Q: How does a small protein grip a site where greasy helical side chains lie among charged residues and a polar loop? The target is a MerR-family DNA-binding transcriptional regulator from Betaproteobacteria.

Target sequence: MSPSPRPTPADDLPEDALPEAGDDAGPLFTITELATEFDITPRAIRFYEDMGLLTPARAGRNRVYTQRDRTRLKLTLRGKRLGLSLQEIKQLVDMYDNQSDTVPQLRAFLGVLDQHRKQLQQQLSDIEVTLAEIAQHEERCHALLAEAGQPVDS

Starting minibinder, 63 residues: RTLREFLQRLKGNPRYRPMVEAFERGDMDTFLLLFLEGDMEEEDFQKLFVMIMAQAYYNANFQ

Here is the predicted structure of the unmutated complex.
């Protein structure tokens, strides 16, 4: 984001802020609005800010996130779902065209996707085992309650 | 084939031209905005998404 004048909290620039030429960044968001929109915690948003993925401005005491920040957050969350590290995701916002053939890039990416799929498949298997254990305990609890003359709703 | 060559093919569609032009001038913030919030056909979006993610991963790990 290039420097531009931004009013905070009046038309005066904050002491450390760069000038803003109008408010052409579009809508502004609070941390709570972004956390709610993407169903994450404000702590996660602050973490992405600390990693350099987001660069909010200030409006008085509060951080204000721009459309640029919202776009970067959306991209970050998509990359994390695919198993990319935050360093790898940061390359999306700092990306430069290396002009390399896409075939080796795609082959390397297939490796990441395969590793992530295997991790998710293991997590699914663990969840299925745990659900089966819960069901067995539920059946035993119901049986004991029935023996005590205390049946419960199903 | 390169990401640039793919984007040049997309540029033939006026719908995608502003996005591709942002990429060409190095305005990655405008590019990502139009890419993620724009009105791309799903097939085109998924192809570009995979190519962008692959290049970012490769740049992080093999550049």
């Amino acid at each position: 984001m290039s420097p531009s004048p931004r009013p905070t909290p009046a038309d005066d620039l904050p002491e450390d802020a760069l000038p803003e030429a109008g408010d052409d960044a579009g809508p502004l968001f609070t941390i709570t609005e972004l956390a709610t929109e993407f169903d994450i915690t404000p702590r996660a948003i602050r973490f992405y800010e600390d990693m350099g993925l987001l660069t909010p401005a200030r409006a008085g005491r509060n951080r204000v996130y721009t459309q640029r920040d919202r776009t970067r957050l959306k991209l970050t969350l998509r990359g994390k779902r695919l198993g990319l590290s935050l360093q790898e995701i940061k390359q999306l916002v700092d990306m430069y065209d290396n002009q390399s053939d896409t075939v080796p890039q795609l082959r390397a990416f297939l490796g990441v996707l395969d590793q992530h799929r295997k991790q998710l498949q293991q997590q699914l298997s663990d969840i299925e085992v745990t659900l089966a254990e819960i069901a067995q305990h539920e059946e035993r609890c119901h049986a004991l309650l029935a023996e005590a003359g205390q049946p419960v709703d199903s | 084939r390169t990401l640039r060559e793919f984007l040049q093919r997309l540029k033939g569609n006026p719908r995608y031209r502003p996005m591709v032009e942002a990429f060409e001038r190095g305005d990655m913030d405008t590019f990502l905005l139009l890419f993620l919030e724009g009105d791309m056909e799903e097939e085109d979006f998924q192809k570009l998404f995979v190519m962008i993610m692959a290049q970012a991963y490769y740049n992080a790990n093999f550049q």

A: It has to cover the nonpolar surface while leaving polar groups with partners or access to water. Every structure and binding outcome here is computed, not measured. Each candidate is built on the best design so far, the incumbent, and compared with it.

Q: Is the predicted effect of V to T at position 50 on affinity positive, negative or null?

A: Strongly positive, and this becomes the incumbent. The starting design has no reliable placement on the target, whereas T50, in binder helix 4, rests against target F109. Threonine keeps valine's branched shape and replaces a methyl with a hydroxyl, but that contact alone doesn't explain the gain.

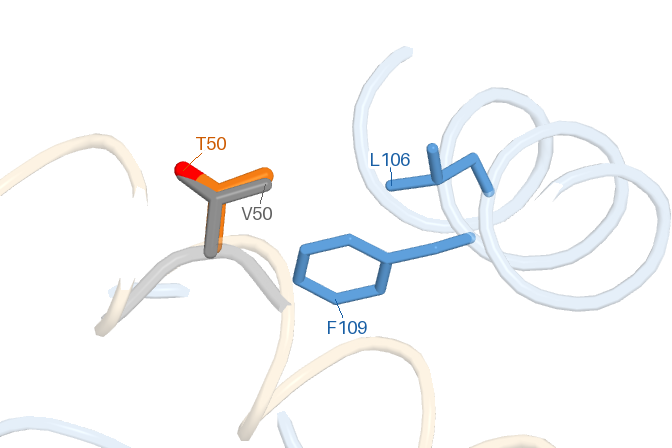
V to T at position 50 beside target L106 and F109, with the old side chain gray, the new one orange and target residues blue. These views use one predicted model apiece and draw its polar contacts as dashes; the text follows the consensus of the predictions, so the two can differ.

Q: Is predicted binding better after M to W at position 53?

A: No, far worse. Binder M53, in helix 4, nestles among target L82, L84, L92 and F109, and with tryptophan no dependable complex emerges. In this binder context, the rigid ring may be harder to settle than flexible methionine.

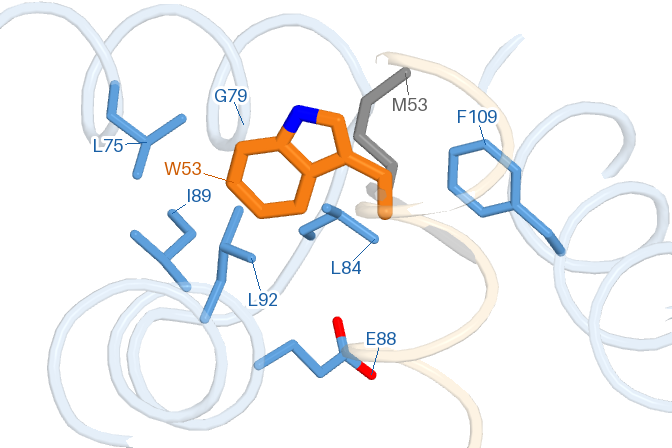
M to W at position 53, among target L75, L84, I89, L92 and F109.

Q: Which is expected to bind more tightly, the incumbent or a candidate with R to S at position 4 and A to I at position 54?

A: The incumbent, by far. Its R4, in helix 1, forms a salt bridge with target D97, and its A54, in helix 4, sits against target Q105, L106 and F109. The candidate's placement is uncertain. Lost charge, crowding or both could be responsible.

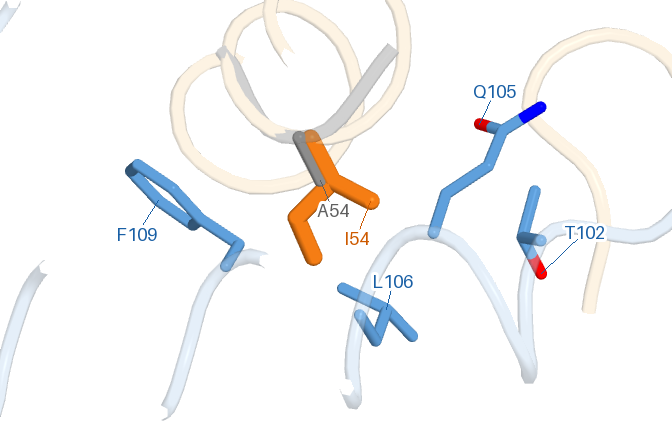
A to I at position 54, laid onto the incumbent's pose near target Q105, L106 and F109.

Q: Summarise the modelled consequence of M to V at position 28.

A: Greatly reduced binding. Binder M28, in helix 3, touches M95 in the target loop, and the candidate has no settled arrangement. Valine is shorter and less comfortable in a helix, either of which might matter.

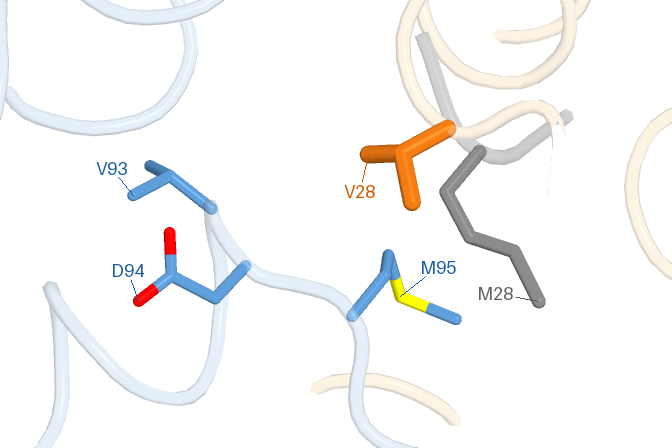
V replacing M at position 28, overlaid on the incumbent's pose near target V93, D94 and M95.

Q: Does I to L at position 52 favour or disfavour binding?

A: It disfavours predicted binding. Binder I52, in helix 4, meets target L92 and M95, while leucine keeps only M95. Binder F31 and L32 also lose M95, and binder Q55 trades packing against target N98 for M95. New contacts from binder R4 to target D97 and binder F45 to target R78 apparently don't compensate, suggesting that branch position matters here.

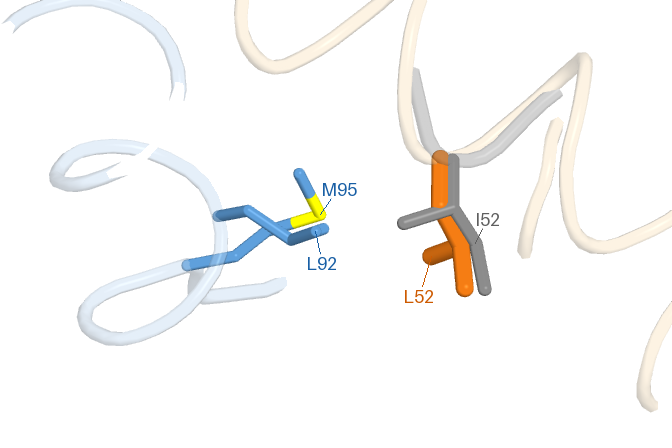
I to L at position 52, beside target L92 and M95.

Q: Take L to K at position 33 with N to V at position 59. Is the computed effect positive, negative or null?

A: Strongly negative. Binder L33, in helix 3, leans on target Q67. Binder N59, in helix 4, touches target Q91 and hydrogen-bonds to N98. Valine's side chain cannot make that bond, but the candidate cannot be placed reliably, and neither change is isolated.

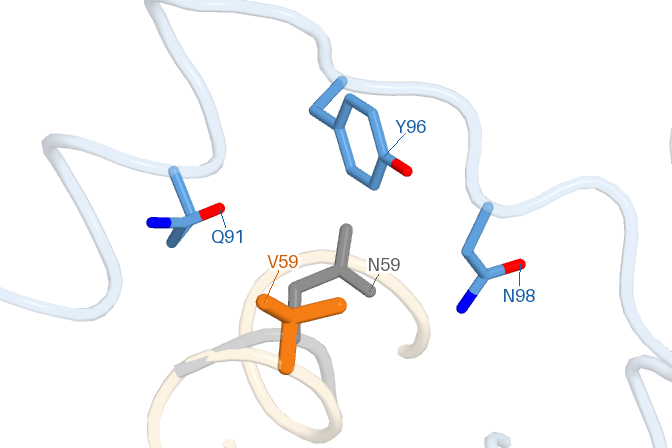
N to V at position 59, laid onto the incumbent's pose near target Q91, Y96 and N98.

Q: Is modelled binding better after Q to H at position 55, or not?

A: It is much worse. Binder Q55, in helix 4, hydrogen-bonds to the backbone of target Y96 and lies against N98 and Q105. Histidine yields no convincing complex, perhaps because its ring cannot put a polar group where glutamine's amide reaches.

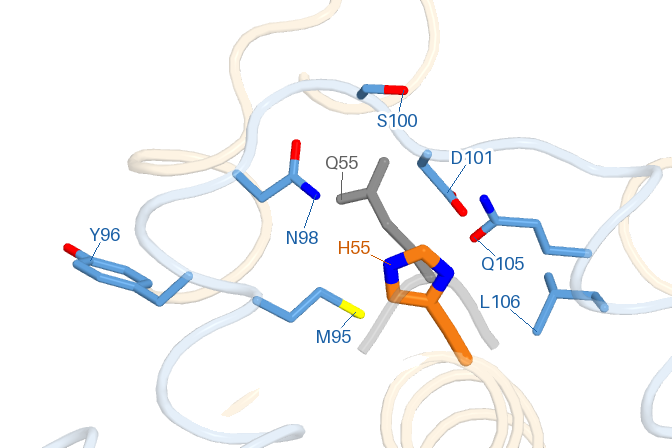
Q to H at position 55, with target M95, Y96, N98 and Q105.

Q: Compare L to A at position 36 plus Q to N at position 55 with the incumbent. Which binds more tightly?

A: The incumbent, by a wide predicted margin. Its L36, in helix 3, covers target K74 and L75. Alanine offers less nonpolar surface, and asparagine may fall short of the target Y96 backbone. With the candidate's placement unresolved, either shortening could be the cause.

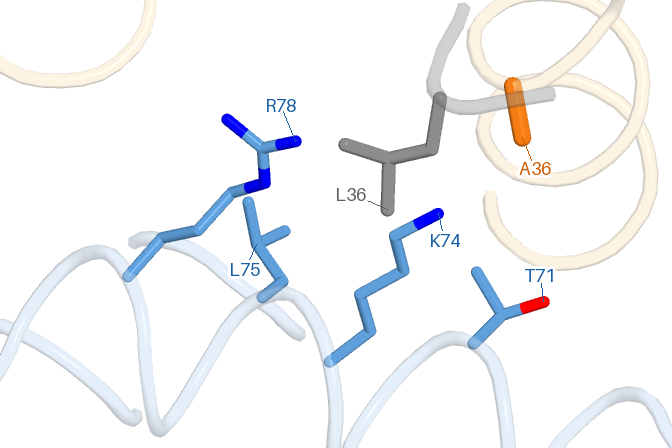
L to A at position 36, overlaid on the incumbent's pose near target T71, K74, L75 and R78.

Q: Sum up the prediction for F to I at position 45 with Y to G at position 58.

A: Much weaker binding. In binder helix 4, F45 only grazes target R78, while Y58 lies against target P104, Q105 and A108. The candidate finds no clear fit. Glycine removes that ring and may loosen the helix, though the isoleucine could contribute too.

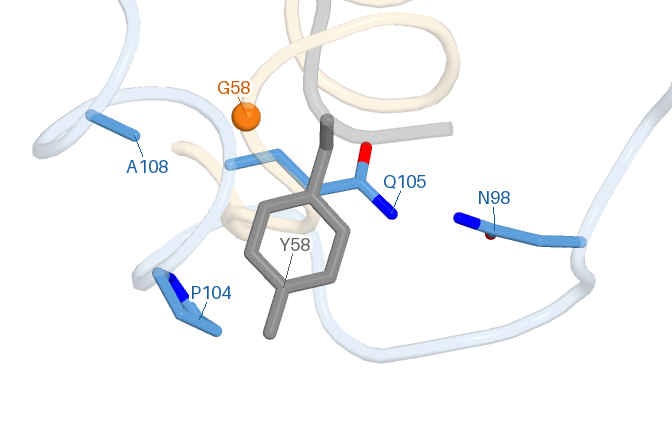
Y to G at position 58, laid onto the incumbent's pose near target P104, Q105 and A108.

Q: Does A to M at position 54 favour binding?

A: It heavily disfavours predicted binding, and no trustworthy arrangement remains. As with the earlier candidate containing isoleucine, the space beside target Q105, L106 and F109 may admit little more than alanine's methyl.

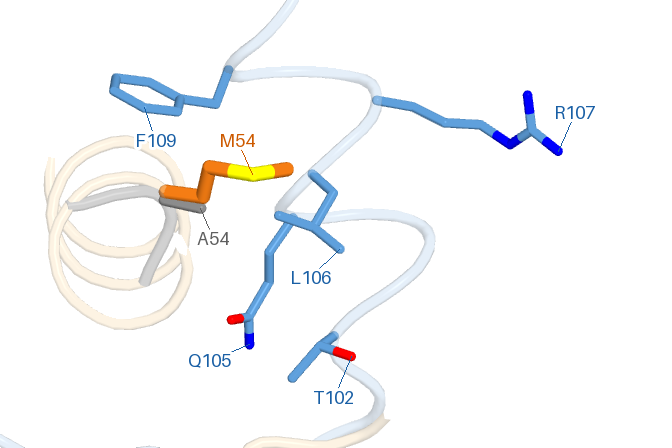
A to M at position 54, overlaid on the incumbent's pose near target Q105, L106 and F109.

Q: Is the expected effect of F to M at position 31 positive, negative or null?

A: Sharply negative. Binder F31, in helix 3, contacts target M95, and the candidate's docking is uncertain. Methionine is also nonpolar, so the ring's flat, rigid shape may be what counts.

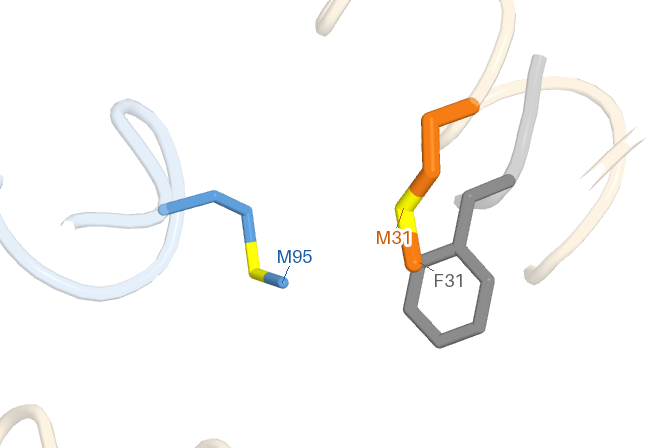
F to M at position 31, beside target M95.

Q: Does binding improve after L to N at position 3 and N to E at position 59?

A: No, it is predicted to be far worse. Binder L3, in helix 1, only brushes target M95 and T102, while binder N59 bonds to target N98. The candidate has no well-defined placement. Asparagine might unsettle helix 1, or glutamate might suit the target loop poorly.

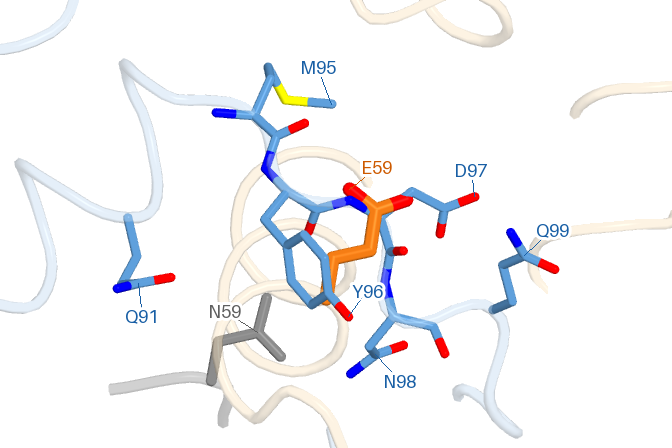
N to E at position 59, laid onto the incumbent's pose near target Q91, D97 and N98.

Q: Which should bind more tightly, the incumbent or L to W at position 32 with L to R at position 33?

A: The incumbent is predicted to. Binder L32, in helix 3, touches target L75, V93 and M95, and tryptophan keeps L75 but exchanges the others for L92. Binder R33 still meets target Q67, to which binder E37 gains a hydrogen bond. However, binder F31, I52 and N59 lose target M95, L92 and Q91 respectively, so the pair seems to disturb the surrounding fit.

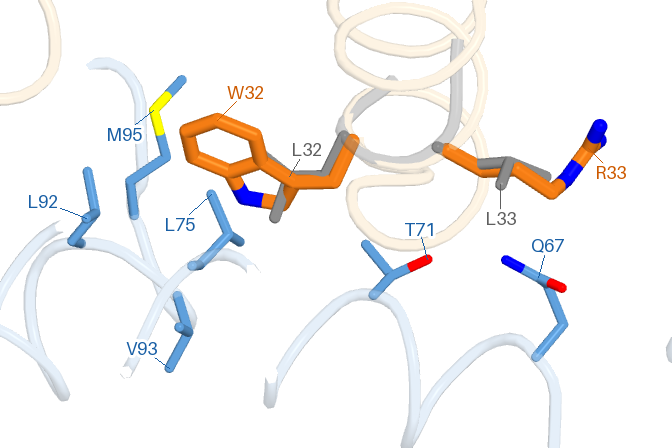
L to W at position 32 and L to R at position 33, with target Q67, L75, L92, V93 and M95.

Q: What is the computed consequence of A to G at position 60?

A: Greatly reduced binding. Binder A60, late in helix 4, touches target Q87 and E88, and glycine leaves the complex ill-defined. Losing the methyl plausibly costs both contact and helix stability.

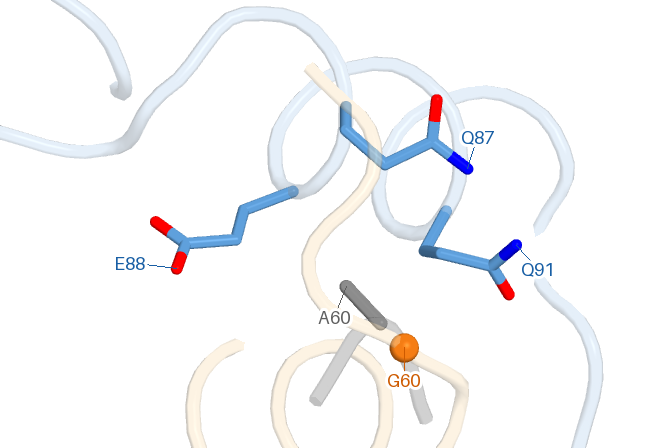
A to G at position 60, overlaid on the incumbent's pose near target Q87, E88 and Q91.

Q: Comment on whether Q to H at position 55 with Y to F at position 57 favours binding.

A: The pair strongly disfavours modelled binding. Binder Y57, in helix 4, contacts target E88, A108, F109 and V112, and the candidate lacks a credible fit. H55 is already damaging alone, so this says little about tyrosine's hydroxyl.

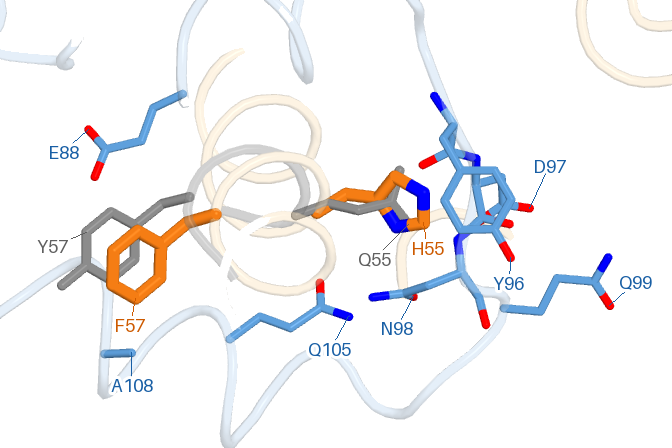
Q to H at position 55 and Y to F at position 57, laid onto the incumbent's pose near target E88, Y96, Q105 and A108.

Q: For F to D at position 49 with M to W at position 53, is the predicted effect positive, negative or null?

A: Strongly positive, and both changes join T50 in the new incumbent. In binder helix 4, F49 rests against target R78, whereas D49 forms a salt bridge with it. Binder W53 keeps methionine's contacts with target L82, L84, L92 and F109 and adds L75, R78, G79 and I89. Binder Q55 loses its touch on target N98.

Tryptophan alone fares far worse, so its value depends on position 49. Perhaps aspartate frees room or positions R78 so the ring can enter. Aspartate's effect without tryptophan is unknown.

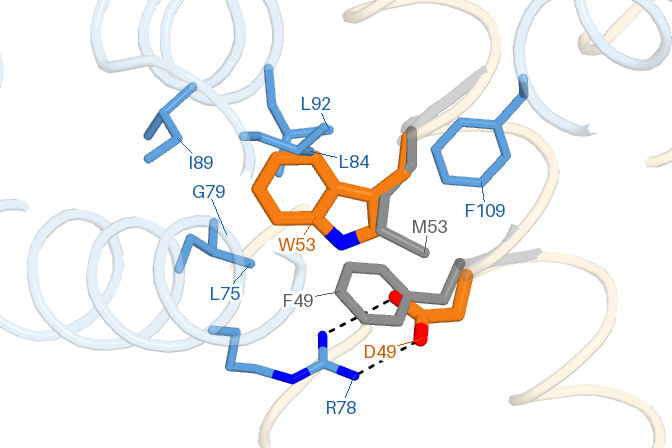
F to D at position 49 and M to W at position 53, with target L75, R78, I89, L92 and F109.

Q: Is predicted binding better after F to S at position 31 and L to V at position 33?

A: No, much worse. Binder F31 and L33 meet target M95 and Q67 respectively, and the candidate cannot be positioned with confidence. That fits a need for the ring at 31, although valine may also weaken helix 3.

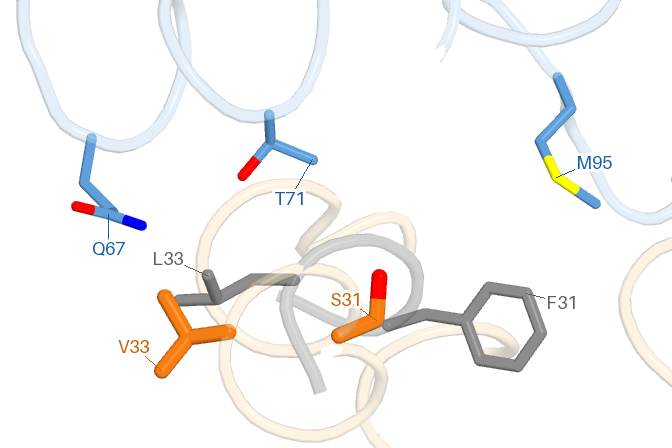
F to S at position 31 and L to V at position 33, overlaid on the incumbent's pose near target Q67, T71 and M95.

Q: Compare Q to E at position 55 with the incumbent. Which is modelled to bind more tightly?

A: The incumbent, by a long way. Binder E55 still touches target Q105 but loses the hydrogen bond to the Y96 backbone, and binder M51 loses target T102. Glutamate has glutamine's reach without its donor group. Taken with the histidine and asparagine candidates, this suggests the loop needs a precisely placed donor.

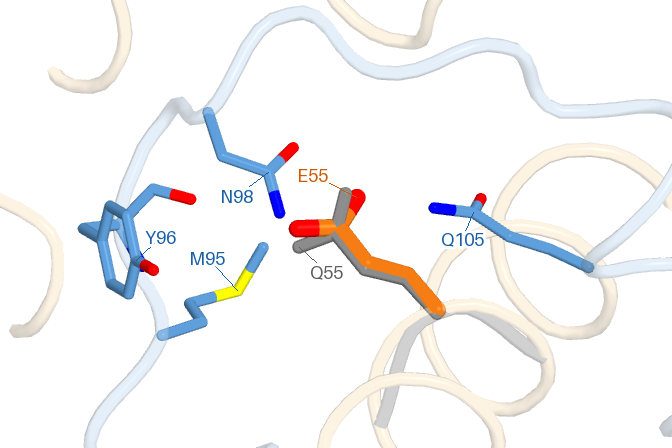
Q to E at position 55, with target M95, Y96, N98 and Q105.

Q: Which design is best overall?

A: The one carrying F to D at position 49, V to T at position 50 and M to W at position 53. It ranks far above the start, and its interface is predicted with confidence.

Its sequence: RTLREFLQRLKGNPRYRPMVEAFERGDMDTFLLLFLEGDMEEEDFQKLDTMIWAQAYYNANFQ

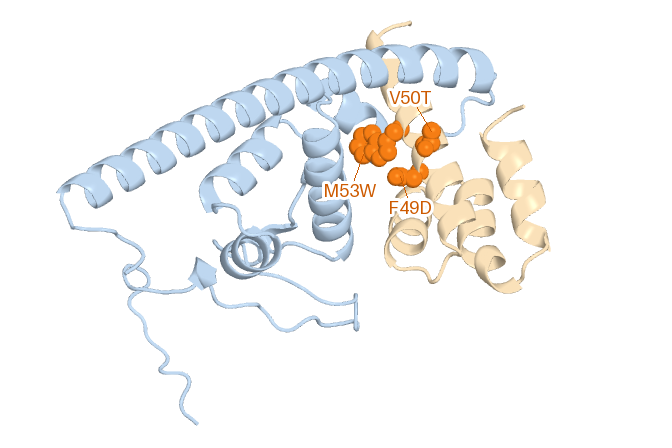
The whole final complex, with the target pale blue, the binder pale orange and side chains that differ from the start as orange spheres.

Q: What does this target want from a binder?

A: On binder helix 4, the predictions favour a large aromatic at 53 in the target's hydrophobic pocket, together with an aspartate at 49 facing target R78. They prefer threonine to valine at 50 and isoleucine to leucine at 52, with alanine at 54 and 60 and glutamine at 55 for the target Y96 backbone. On helix 3, they favour nonpolar M28 and F31 against target M95.

Binder L32, L33, L36, Y57 and Y58 add packing, while R4 and N59 supply polar links to the target loop, though these are changed only in combinations. The predictions argue against bulk at 54, glycine at 60, replacing the amide at 55, and tryptophan at 53 while phenylalanine remains at 49.